Designing a minibinder for a class A beta-lactamase-related serine hydrolase

The target is a class A beta-lactamase-related serine hydrolase from Bacteroidota. Its binding site spans helices, strands and loops, and mixes aromatic side chains with charged ones. All structures and binding outcomes here are computed predictions, not experimental measurements.

Target sequence: MKKISQIFLITLFLTLSVGVKAQSVEMKFQQVLDSVYTANKDAVGIMIHVEAPDKNISWTSAVGYANKETQEAINKNQPAIIASNTKTYVAVAIVKLIENGKLQLNQPIADLINPKTKELLIADGYKVNQITIKHLLSHTSGIADYVNDAYFAFIFEHQDYHWTRDEQIQFAVENANPLAEAGKTYSYADTNYLLLTEIIEHKTKKPFYTAIRELLEFKKHQLNATWFYSLEKYPKNVLPLVHQYYSKYGLKVADLHPSFDLYGGGGLTATTKDLAMFFQLLFEGKIVKDKKLLEQMHTYVLPQEESRYCLGLQNINFHGMHAYYHGGFWGTDCMYVPELNTTISVYTLEKSKRELNAEISNTILQIIKQ

Starting binder, 65 residues: PKTVEEAKEAGEEFLREAYKEGRELKSDPELYQEAKDKLIELAEQVDSDPDFFIDKVFRQMGIYI

The predicted pose of the binder on its target:
């Protein structure tokens, strides 16, 4: 009831304003953001980009602090660690290799991954010849996740440890058995995307972060504030990272060595605008040109009651509308709503307050829908 | 549930039943709160850290990952 009353009050206030309609809509967005943050200052900060080209909307904003200890105010153009939002970029790189005839979706991975990785998986009981690229993309491979209780316990004790991808794969294998036969069940695992970055390197003969940048054409698409943190040079004219928090455990992203989440299950840093523009361009067919391949990216692999995960993203029903969505561990969300040709990216800087992202996104989508 | 694995399976089943009813965690604040409350209860029954337990179950269901 309070949320509905706030929406009606904000809408009434904005409709009484004199001015251009696009200008009035962005004032309504700002009021939504300001109202939510004022009621939830323990979010530390909230950052957003809304891209709705059919309505000439390209709006970036932020409220709160880039650093809660110093109380430095956010600049809306500051980048953040986007964690698992990286998976959509990795998936698009694989789809681009398929589009270019270099891979096939149902191709077995056995001869595409590093020989050491193959040996580790076989020794642990995996039937590697039955695992395909589609199984990795969709989390239906049966491969165990390295991100488990032991991993977090180690990270909490050793925040400055420098991980390699091989160490993370070995960590997944040493203490876990295969979860299921390939193609049978959905089980989200960052390990799948570590293997996808090995495959990208195998097929391109380049480091995965270079290959992703080239395959997705970041330069052409002006995604100039998007990079693999610590693996690529800090881009020119890009502001410092915001700080991101998981305060319940005393964790701060800046205290962790970036390698703890870097090799394809996460690793990208992006502004809200860059993340939103990536989704918008992708679903407008500007990156993946083959319409059938792009459709497969948001097609369910298993029955939807088992999982909404597709190929590097999810297909969800968001307040009665289709949405192609992915989130990131530290509180980052991005969704494309095809019915409105609209992308929203929202970062809440305190992970435990990330549910605010959905509230803000829904309210803004309802304003656009009018 | 007697083990962490059994508790995880029960939490996943609760969410799959919601999916069968056409509900979505991202767009249903009441379901979100019901799920968190259920998962806290399950985590406590097996002496698991509730926030870690919720994260694992939500990750498995493709939520907030």
């Amino acid at each position: 009831m309070k949320k509905i009353s706030q929406i009606f009050l904000i809408t009434l206030f904005l409709t009484l304003s004199v001015g251009v309609k696009a200008q009035s809509v962005e004032m309504k967005f700002q009021q939504v953001l300001d109202s939510v943050y004022t009621a939830n200052k323990d979010a530390v900060g909230i950052m957003i980009h809304v891209e709705a080209p059919d309505k000439n909307i390209s709006w970036t904003s932020a409220v709160g602090y880039a650093n809660k200890e110093t109380q430095e105010a956010i600049n809306k153009n500051q980048p953040a660690i986007i964690a698992s939002n990286t998976k959509t970029y990795v998936a698009v790189a694989i789809v681009k290799l398929i589009e270019n005839g270099k891979l096939q979706l149902n191709q077995p991975i056995a001869d595409l991954i590093n020989p050491k990785t193959k040996e580790l998986l076989i020794a642990d009981g995996y039937k590697v010849n039955q695992i395909t690229i589609k199984h990795l993309l969709s989390h239906t491979s049966g491969i165990a996740d390295y991100v488990n209780d032991a991993y977090f316990a180690f990270i909490f004790e050793h925040q400055d440890y420098h991980w390699t991808r091989d160490e993370q794969i070995q960590f997944a294998v040493e203490n876990a058995n295969p979860l299921a036969e390939a193609g049978k069940t959905y089980s989200y695992a960052d390990t799948n995307y570590l293997l996808l970055t090995e495959i990208i390197e195998h097929k391109t003969k380049k480091p995965f972060y270079t290959a992703i940048r080239e395959l997705l054409e970041f330069k052409k698409h002006q995604l100039n504030a998007t990079w693999f943190y610590s693996l690529e040079k800090y881009p020119k004219n890009v502001l410092p990272l915001v700080h991101q928090y998981y305060s319940k455990y005393g964790l701060k992203v800046a205290d962790l060595h970036p390698s703890f989440d870097l090799y394809g299950g996460g690793g990208l840093t992006a502004t809200t605008k860059d993340l939103a523009m990536f989704f918008q361009l992708l679903f407008e067919g500007k990156i993946v040109k083959d319409k059938k391949l792009l459709e497969q990216m948001h097609t369910y692999v298993l029955p939807q009651e088992e999982s909404r995960y597709c190929l590097g993203l999810q297909n969800i029903n968001f307040h009665g509308m289709h949405a192609y969505y992915h989130g990131g561990f530290w509180g980052t969300d991005c969704m494309y709503v095809p019915e409105l040709n609209t992308t929203i990216s929202v970062y809440t800087l305190e992970k435990s307050k990330r549910e605010l992202n959905a509230e803000i996104s829904n309210t803004i989508l309802q304003i656009i829908k009018q | 549930p007697k083990t962490v694995e059994e508790a995880k399976e029960a939490g996943e089943e609760f969410l799959r039943e919601a999916y069968k009813e056409g509900r979505e965690l991202k767009s249903d604040p009441e379901l979100y709160q019901e799920a968190k409350d259920k998962l806290i209860e399950l985590a406590e029954q097996v002496d698991s850290d509730p926030d870690f337990f919720i994260d694992k179950v939500f990750r498995q269901m493709g939520i907030y990952i």

Substitutions are always in the binder, and each candidate is made from and compared with the best design so far, initially the starting binder.

What does E24Y+Y32S+G62M do? By the model, this candidate is much less likely to bind, and it has no reliable pose. Originally, binder E24 forms a salt bridge with target R308, binder Y32 grazes target E355, and the backbone of binder G62 hydrogen-bonds to target Q314. Tyrosine cannot keep that salt bridge, but no single substitution can be blamed.

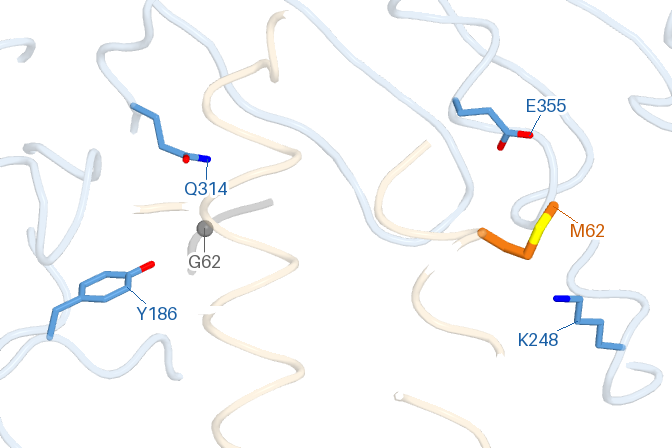
G62M laid onto the earlier design's pose near target Y186, K248, Q314 and E355, with the old side chain gray, the new one orange and target residues blue. In every panel, a dashed line is a polar contact in that particular model; the description keeps to bonds found in a majority of the models.

How does K56L, in the third helix, fare? The model rates it more likely to bind. Lysine's salt bridge with target D149 gives way to leucine packing against target F152, which suggests that this spot rewards a nonpolar contact. Binder M61 also gains a backbone hydrogen bond to target Y186, and binder Y64 now packs against target Y188 and H326. This becomes the best design so far.

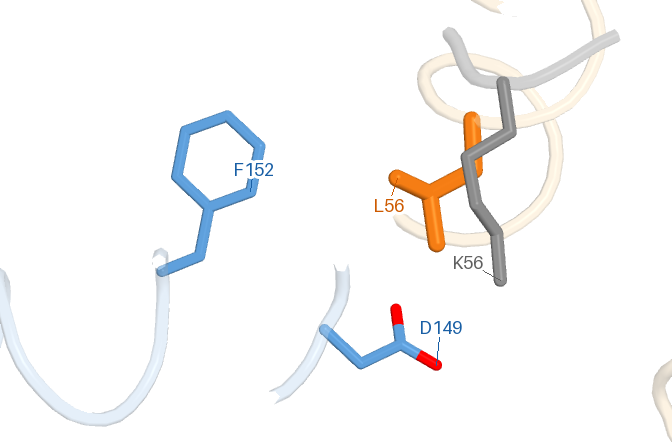
K56L with target D149 and F152.

What follows from Y19R, in the first helix? Binding becomes much less likely in the model. Tyrosine lies against target E305 and R308. Arginine keeps the first contact and hydrogen-bonds to the backbone of target E306, but both it and binder R23 lose hold of target R308. An aromatic ring plausibly suits that arginine better than another positive charge does.

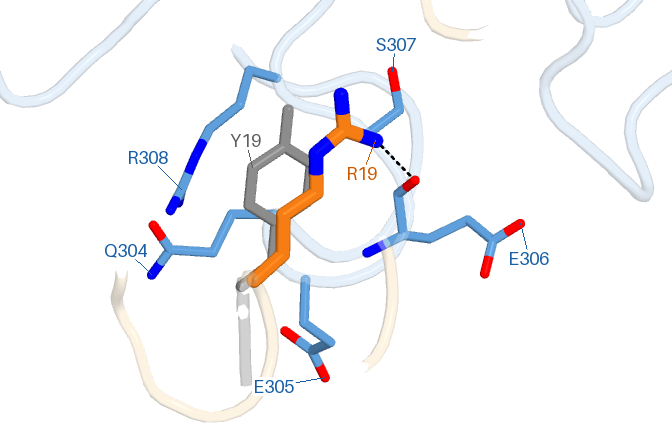
Y19R with target Q304, E305, E306, S307 and R308.

What is the effect of G62R, in the final loop? It leaves the design much less likely to bind, by the model. Arginine keeps glycine's backbone hydrogen bond to target Q314, adds others to target Y188 and G327, and packs against target Y309. Elsewhere, binder K26 loses its salt bridge with target D333. Accommodating a long side chain may cost more than its new contacts return.

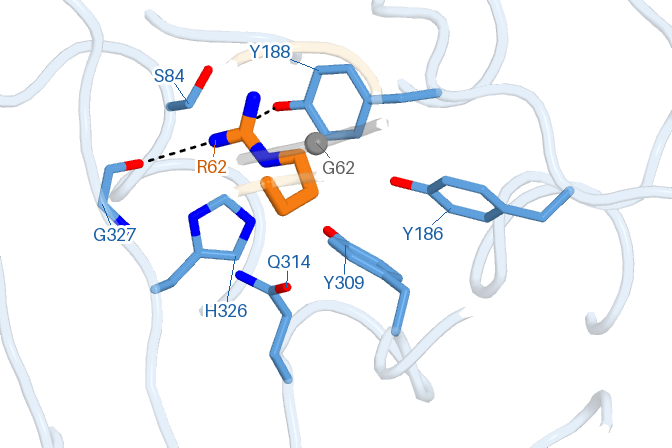
G62R with target S84, Y186, Y188, Y309, Q314, H326 and G327.

How does D51S+M61V+G62H compare? The model finds it much less likely to bind. Binder S51 hydrogen-bonds to target K248 where aspartate made a salt bridge, and binder V61 loses methionine's backbone bond to target Y186. Histidine at binder position 62 hydrogen-bonds to target Y186 and Q314, while binder Y64 loses its bond to target S84. Crowding at position 62 would fit, though the effects cannot be separated.

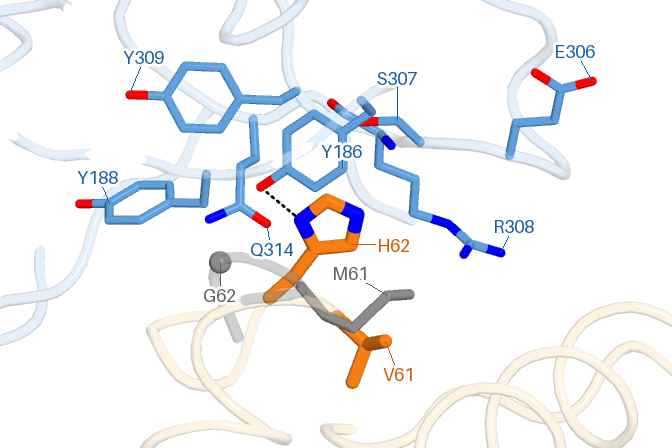
G62H and M61V with target Y186, Y188, E306, S307, R308, Y309 and Q314.

What happens with D28H, in the loop after the first helix? This candidate is less likely to bind, by the model. Neither side chain touches the target steadily, so direct contacts do not explain the result. The effect may pass through the loop's shape, since binder R23 and K26 lose their bonds to target R308 and D333.

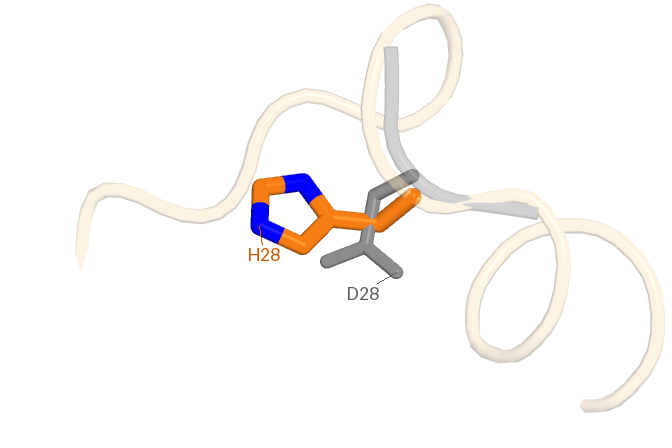
D28H, with no target residue close enough to be drawn.

And S27N, next door? The predicted chance of binding falls. Serine hydrogen-bonds to the backbone of target N317 and rests against target F318 and H319. Asparagine keeps all this and adds a bond to the backbone of target H319, but binder R23 and E24 lose contacts with target R308 and I316, respectively. The larger side chain may nudge the loop out of place.

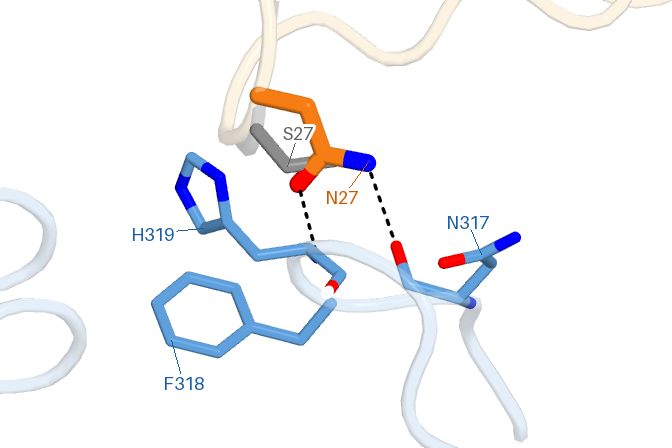
S27N with target N317, F318 and H319.

Where does E24K+F52P+L56V lead? The design is much less likely to bind, by the model, which finds no dependable pose. Beforehand, binder E24 pairs with target R308, binder F52 packs against target F152, F156 and Y249, and binder L56 also touches target F152. Charge reversal, a helix-disrupting proline and a shorter nonpolar side chain could each contribute.

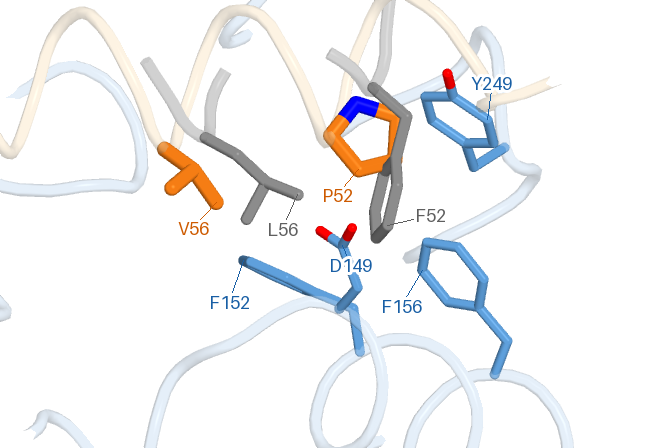
F52P and L56V with target D149, F152, F156 and Y249.

What comes of R16N+Y19M+S27E? The model judges binding much less likely and cannot place the binder with confidence. The substitutions remove binder R16's salt bridge with target E306, the ring that lies against target E305 and R308, and the small serine beside target N317. Their separate shares are unknown.

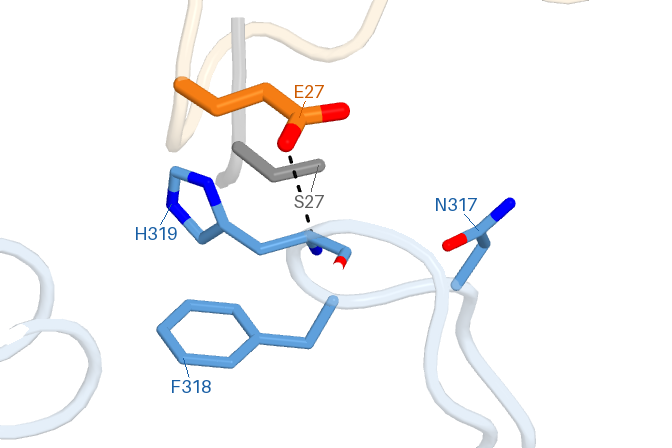
S27E with target N317, F318 and H319.

What does E24K do alone? It makes the design much less likely to bind, by the model, with no trustworthy pose. Glutamate forms a salt bridge with target R308 and packs against target I316. Lysine presumably turns that attraction into repulsion, and this substitution could by itself account for the earlier combination that contains it.

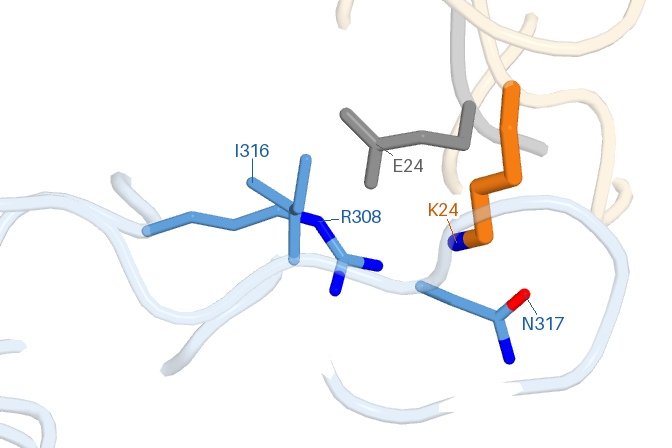
E24K with target R308, I316 and N317.

How does the third helix take R59V? In the model, the candidate is less likely to bind. Arginine forms salt bridges with target D145 and D190 and packs against target V147 and Y188. Valine retains only the Y188 contact, so this acidic patch appears to favor a long, positive side chain.

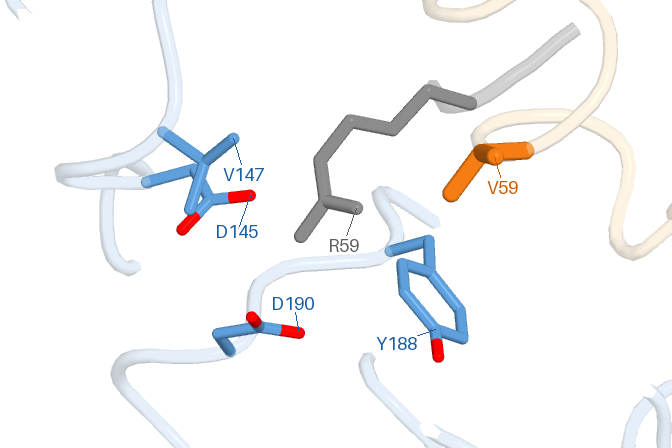
R59V with target D145, V147, Y188 and D190.

What about K8H+R16N+Y64N? Binding is predicted to be less likely. Binder position 8 only brushes target D149 either way, while N16 gives up the salt bridge with target E306. Binder Y64 hydrogen-bonds to target S84 and Y188 and lies along target H326, G327 and G328, whereas asparagine contacts only target R354. Either loss could matter.

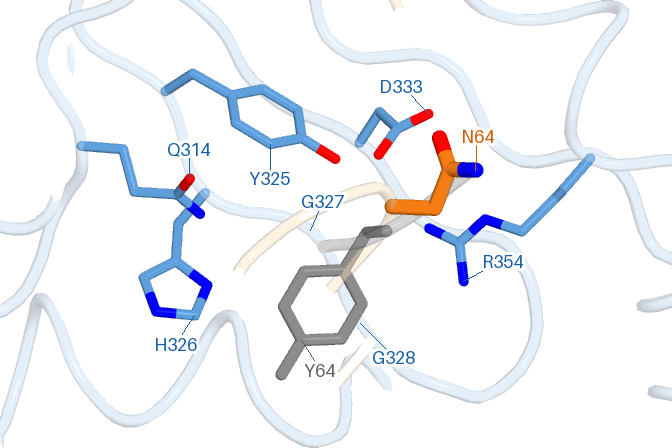
Y64N with target Q314, Y325, H326, G327, G328, D333 and R354.

What results from F52M+Q60K+I65L? By the model, this candidate is more likely to bind. Binder M52 keeps phenylalanine's packing against target F152, F156 and Y249. Binder K60 trades a hydrogen bond to target S187 for packing and keeps its backbone bond to target Y188, while binder L65 only skims the surface. Binder D49 and D51 gain packing against target Y249, hinting at a closer fit, but no one substitution can be credited. All three carry forward into the best design so far.

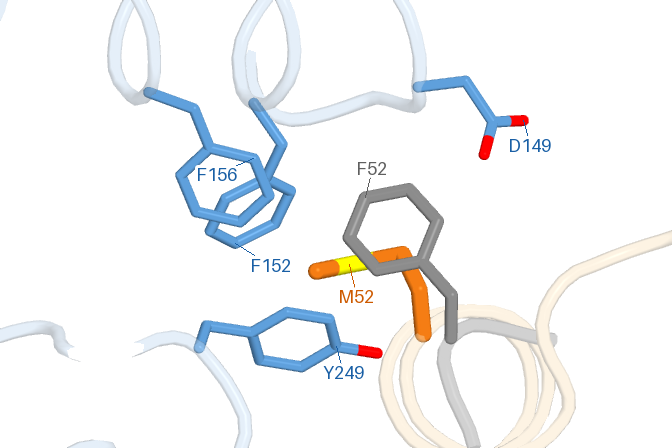
F52M with target D149, F152, F156 and Y249.

How does S27P fare? The model makes it much less likely to bind. Serine here hydrogen-bonds to the backbone of target N317 and H319, whereas proline only packs against target F318 and H319. Proline has neither a hydroxyl nor a backbone NH to donate, and its rigidity may also distort the loop.

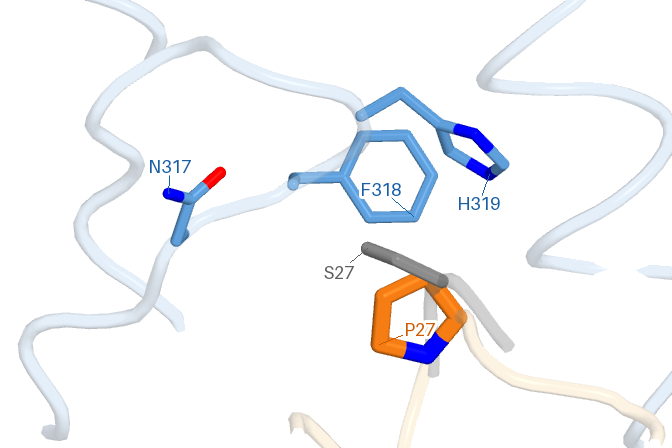
S27P with target N317, F318 and H319.

What does Y64R do? This design is much less likely to bind, by the model. Tyrosine hydrogen-bonds to target S84 and Y188 and packs along target H326 through F329. Arginine loses these contacts and sits against the similarly charged target R354, so lost packing and repulsion probably combine.

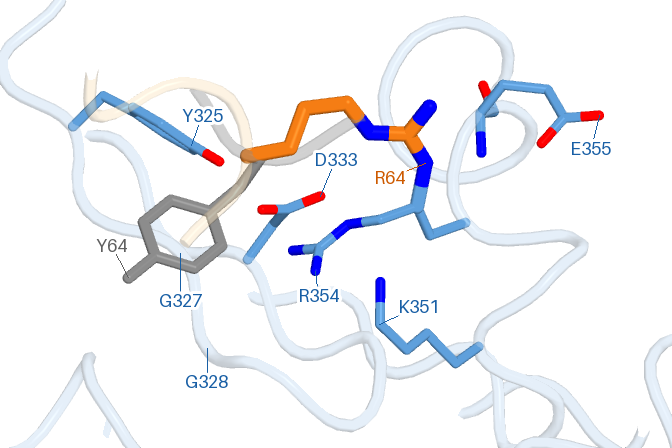
Y64R with target Y325, G327, G328, D333, K351, R354 and E355.

The best design overall carries F52M+K56L+Q60K+I65L. By the model, it is much more likely to bind than the starting binder, and its interface is predicted with confidence.

Final binder: PKTVEEAKEAGEEFLREAYKEGRELKSDPELYQEAKDKLIELAEQVDSDPDMFIDLVFRKMGIYL

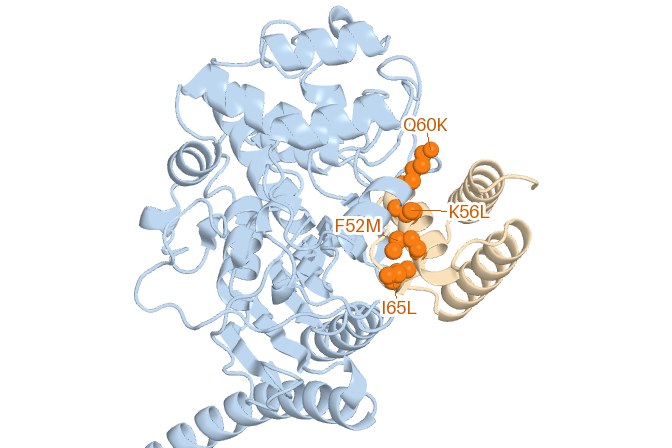
The whole final complex, with the target pale blue, the binder pale orange and side chains that differ from the start as orange spheres.

For this target, the predictions favor nonpolar side chains at binder positions 52 and 56, such as methionine and leucine, against the aromatic patch around target F152. They favor tyrosine at binder position 19, against target E305 and R308, and at position 64, where its ring packs and its hydroxyl can hydrogen-bond. Charges are best matched, with binder E24 facing target R308 and binder R59 facing target D145 and D190. Small residues suit the binder's loops: serine at 27, bonding to the target backbone, and glycine at 62.

The predictions argue against positive charge at binder positions 19, 24 and 64, bulk at 62, asparagine or proline at 27, and valine at 59. They also favor keeping binder D28, although it makes no steady contact, and they show that extra hydrogen bonds need not make binding more likely.